# Shaping a minibinder against BTBD19

Target, human BTB/POZ domain-containing protein 19 (BTBD19): MEPLGLVVHGKAEPFSAALRSLVNNPRYSDVCFVVGQERQEVFAHRCLLACRCNFFQRLLGTEPGPGVPSPVVLSTVPTEAFLAVLEFLYTNSVKLYRHSVLEVLTAAVEYGLEELRELCLQFVVKVLDVDLVCEALQVAVTFGLGQLQERCVAFIEAHSQEALRTRGFLELSAAALLPLLRSDKLCVDEAELVRAARSWARVGAAVLERPVAEVAAPVVKELRLALLAPAELSALEEQNRQEPLIPVEQIVEAWKCHALRRGDEARGAPCRRRRGTLPREHHRFLDLSFK

Starting minibinder, 81 residues: SKIVWIRIYAWRHSPEEIIRKAWEEAREYAEEGYEVFIYIYGGTEEELRRILEALKELLEKAGLKVRVEVEDGYIWIEARE

The binder's first strand pairs with the target's backbone at V73 and S75, placing binder I3 and W5 against a hydrophobic patch formed by target F55, L59, V72 and L74. Binder R7 and Y41 meet the target's acidic E110, while binder W11 rests on target Q138, T142 and S173. All structures and outcomes here are computed predictions, not measurements. Each trial alters the best design so far, called the parent.

## The first strand and its loop

What does I6L do, where the binder's isoleucine only grazes target S75?

It scores level with the parent and is set aside. Leucine brushes target S75 and T76, so the position appears to remain peripheral.

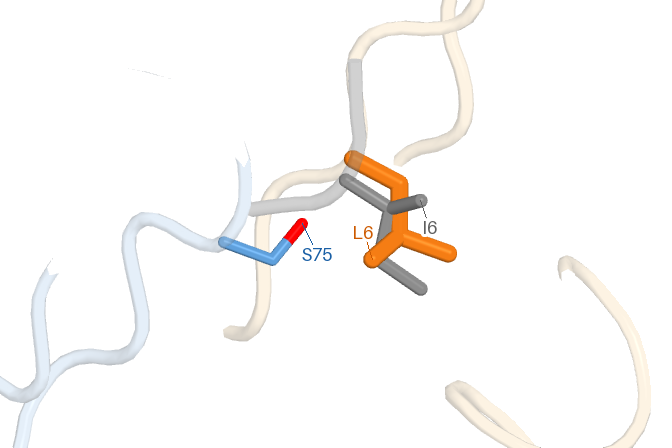
I6L beside target S75, with the old side chain gray, the new one orange and target residues blue. In every panel, a dashed line is a polar contact in that particular model; the text follows the consensus of the predictions, so the two can differ.

What about Y9W with H13Y, where the old residues make faint contact with target T106 and L208, respectively?

The pair is computed to be favorable, and both changes carry forward. Binder W9 lies against target T106 and F143, while Y13 still only skims target L208. The larger indole probably reaches surface that tyrosine misses, though this trial does not separate the changes.

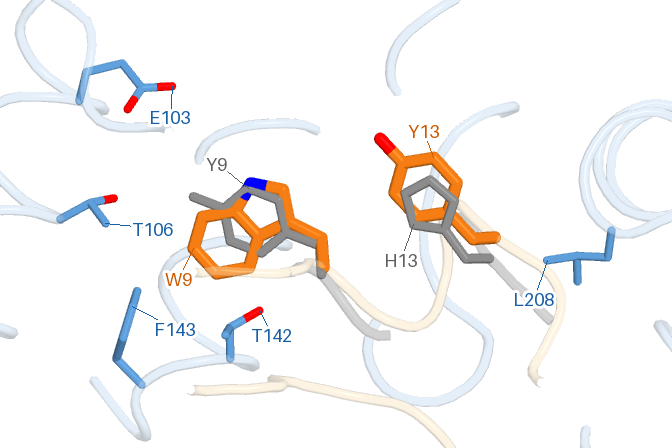
Y9W and H13Y with target E103, T106, T142, F143 and L208.

## Around the hydrophobic patch

How does Y39W fare, replacing a second-strand tyrosine that has no lasting target contact?

This design is expected to be a weaker binder, so the parent stays. W39 reaches target E110, and the contacts alone do not explain the decline. One possibility is that it fits poorly alongside the binder's bulky W5.

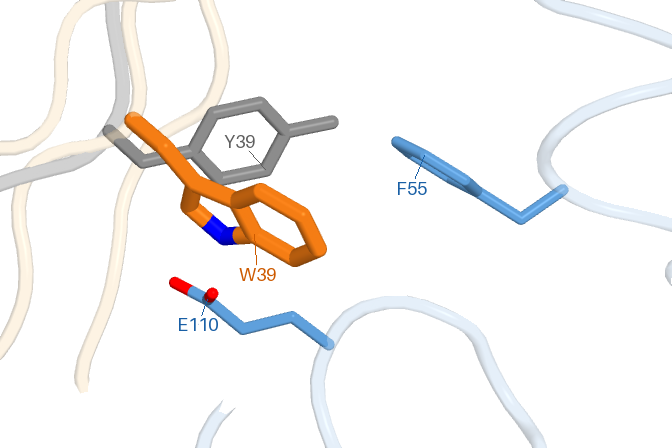
Y39W near target F55 and E110.

What follows from K2F with W5L, when the lysine rests on target P71 and the tryptophan on target F55 and L74?

Predicted affinity hardly moves, and neither change is kept. Binder F2 covers target S70 and P71, while L5 retains the tryptophan's packing partners and backbone hydrogen bonds. A smaller hydrophobic residue seems able to serve this patch.

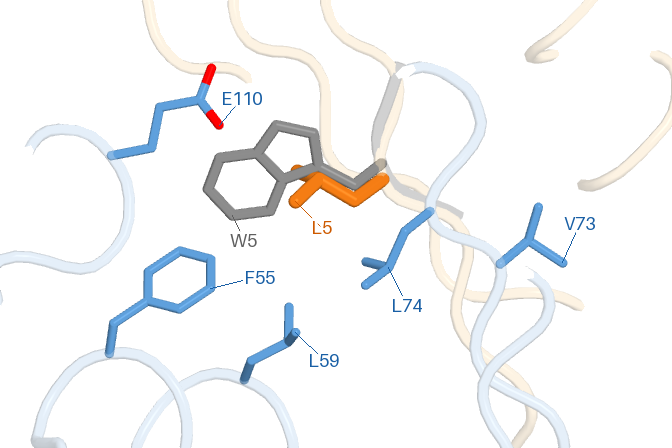
W5L among target F55, L59, V73, L74 and E110.

And W5F with E17R, replacing that same tryptophan and a helix glutamate with no regular target partner?

Together they are expected to enhance affinity, and they enter the parent. Binder F5 keeps the strand pairing and contacts target L59 as well as F55 and L74; R17 finds no partner. Phenylalanine may fit the patch more neatly, but an effect of the charge reversal cannot be excluded.

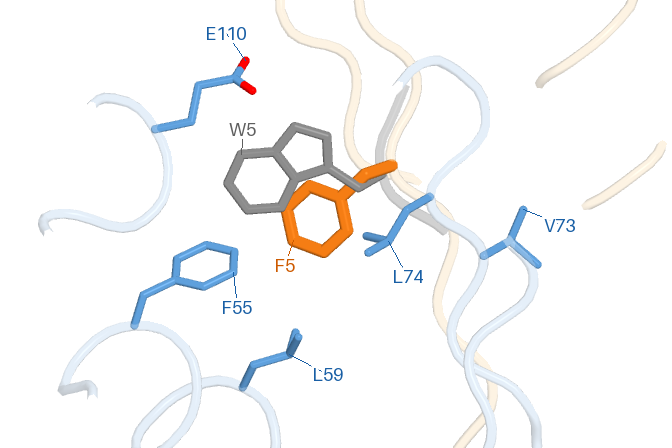
W5F among target F55, L59, V73, L74 and E110.

What happens with F37W and E71K, at two binder positions that do not consistently touch the target?

The result scores about the same as the parent, which stands. Binder W37 reaches target R58 and L59, and K71 stays out of the interface. Binder F5 meanwhile loses target F55 and L59, suggesting that one contact is traded for another.

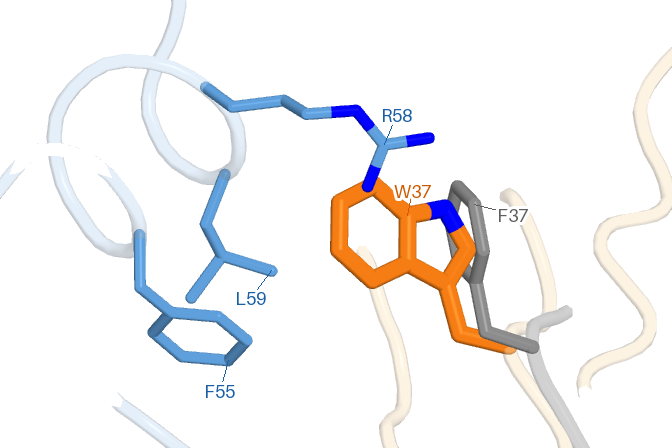
F37W beside target F55, R58 and L59.

What does F37W do alone, starting from the same unengaged phenylalanine?

It is computed to be neutral and is not retained. The indole lies on target F55, R58 and L59, but binder F5 again gives up L59. The two binder residues may be competing for the same surface.

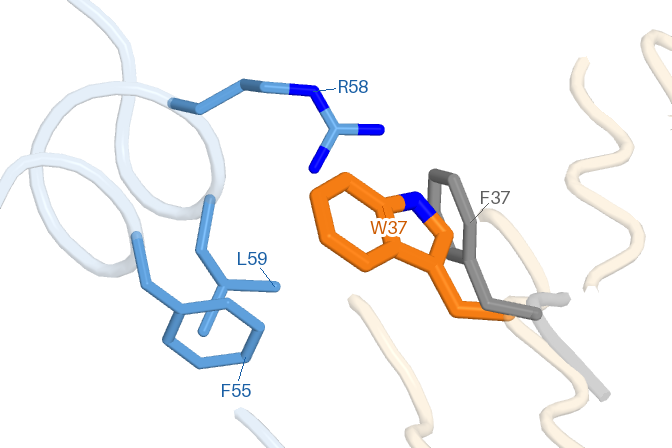
F37W with target F55, R58 and L59.

## The acidic edge and the loop

What is the effect of R7N, where the arginine hydrogen-bonds to target T76 and forms a salt bridge with target E110?

Expected affinity is essentially unchanged, and R7 stays. The binder does shift: N7 hydrogen-bonds to target E110 and takes over the backbone pairing with target V73 and S75, while binder F5 pairs with target P71. The strand apparently slides by two residues into a comparable arrangement.

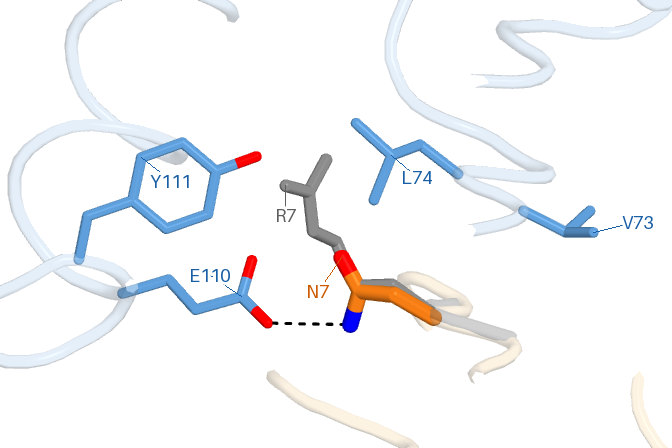
R7N with target V73, L74, E110 and Y111, the old binder overlaid on the new pose.

How about Y13H, where the loop tyrosine lightly brushes target V207 and L208?

Restoring histidine scores alongside the parent, so Y13 remains. Histidine makes the same glancing contacts, which suggests that Y9W supplies the gain in the earlier pair.

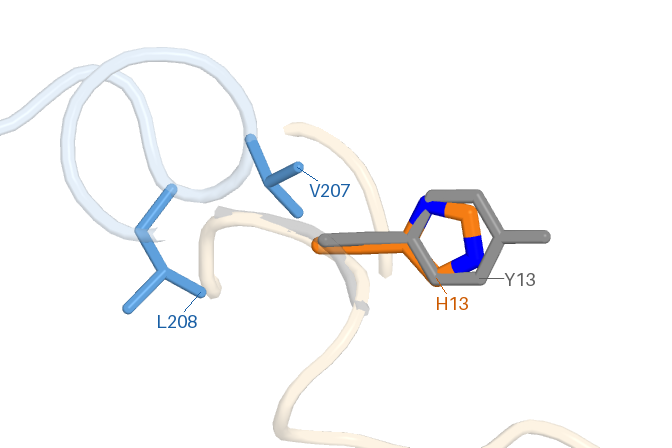
Y13H beside target V207 and L208.

## The sheet face and its margins

What comes of combining F5L and Y39W, when the phenylalanine touches target F55, L59 and L74 and the tyrosine has no stable contact?

The combination scores above the parent and replaces it. Binder L5 keeps target F55 and L74, binder F37 picks up L59, and W39 spreads over target F55, E110 and Y111. Since Y39W is computed to be unfavorable alongside W5, the smaller leucine plausibly leaves room for the indole to settle.

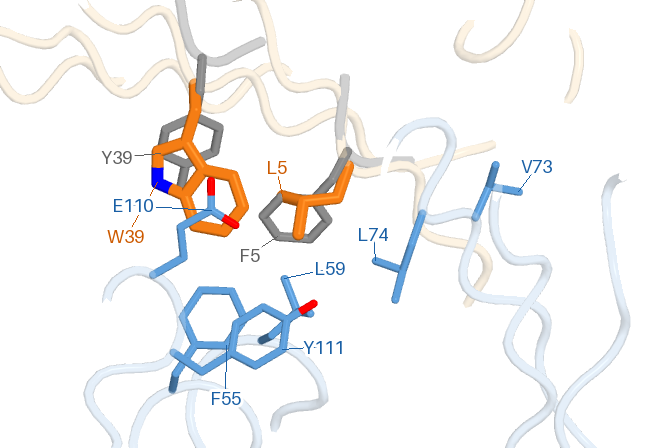
F5L and Y39W with target F55, L59, V73, L74, E110 and Y111.

Where do K2V and E25Q lead, given that the lysine leans on target P71 and the helix glutamate just reaches target S75?

They are expected to reduce affinity sharply and are dropped. Binder V2 still meets P71, while Q25 has no persistent contact. Farther away, binder W9 loses target T106 and W11 loses target T142. This hints at altered seating, but the contacts neither explain so large a fall nor show which change causes it.

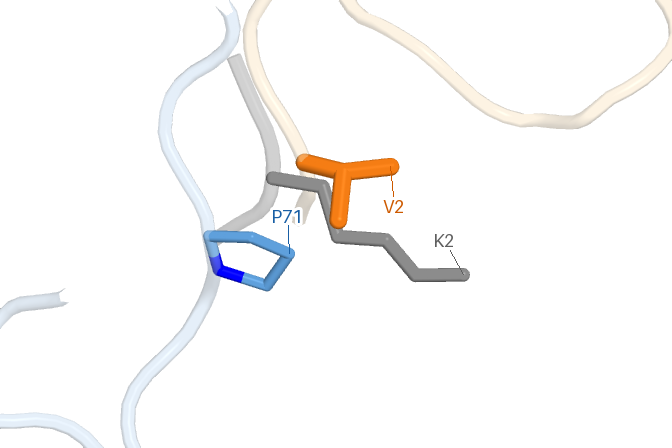
K2V beside target P71.

What does Y13H do in this parent, where the tyrosine only skims target L208?

No appreciable difference is predicted, and Y13 is kept. Histidine grazes target V207 and L208, so neither ring appears to contribute much here.

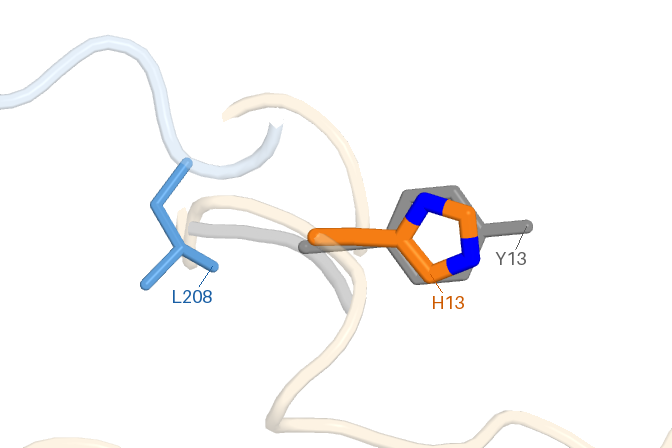
Y13H beside target L208.

How does W39R compare, replacing the indole that covers target F55, E110 and Y111?

It scores on a par with the parent, which keeps W39. Arginine gives up target F55 and Y111 but forms a salt bridge with E110 and a hydrogen bond to its backbone. Polar interactions seem to compensate for the lost aromatic packing.

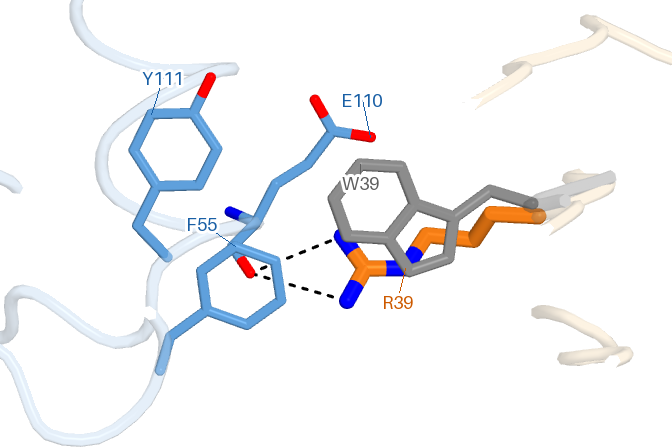
W39R with target F55, E110 and Y111.

What about L5F, where the leucine sits against target F55 and L74?

The change is computed to be unfavorable, and leucine stays. Phenylalanine adds contacts with target L59 and V72, yet binder W9 loses target T106. This single change shows that leucine is preferred when W39 is present, perhaps because two aromatic side chains crowd each other near target F55.

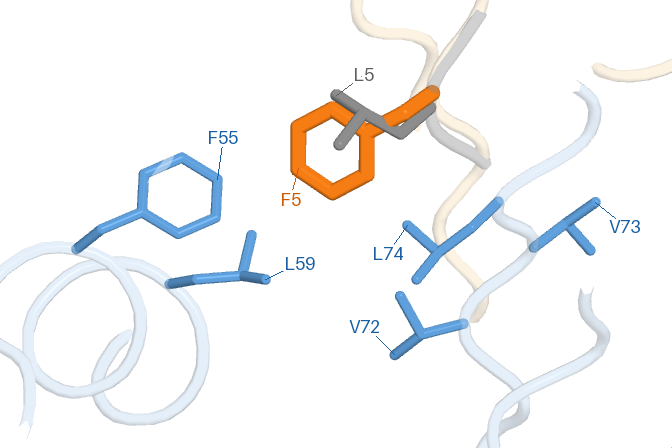
L5F among target F55, L59, V72, V73 and L74.

## The whole interface

The best design carries W5L, Y9W, H13Y, E17R and Y39W. It scores far above the starting design, and its interface is predicted with confidence.

Its sequence: SKIVLIRIWAWRYSPERIIRKAWEEAREYAEEGYEVFIWIYGGTEEELRRILEALKELLEKAGLKVRVEVEDGYIWIEARE

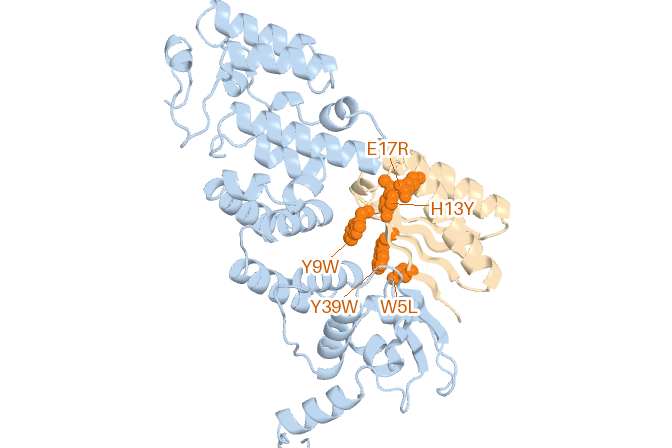
The whole complex, with the target pale blue, the binder pale orange and side chains that differ from the start as orange spheres.

What does this target want from a binder?

The predictions favor a strand that pairs with the target's backbone at P71 and V73, with hydrophobic binder residues I3, V4 and L5 covering the adjoining surface. Binder Y29, Y34 and F37 flank that strand. Farther along, large aromatics at binder positions 9, 11 and 41 cover the region around target T142 and F143, while binder R7 and Y41 supply polar partners for target E110.

Binder positions 5 and 39 are best chosen together. The predictions favor leucine at 5 with either tryptophan or arginine at 39, and disfavor an aromatic at 5 alongside W39. They also weigh heavily against combining K2V with E25Q. The changes tried at binder positions 6, 13 and 37 make little computed difference, and added contact does not reliably raise predicted affinity when another residue loses its hold.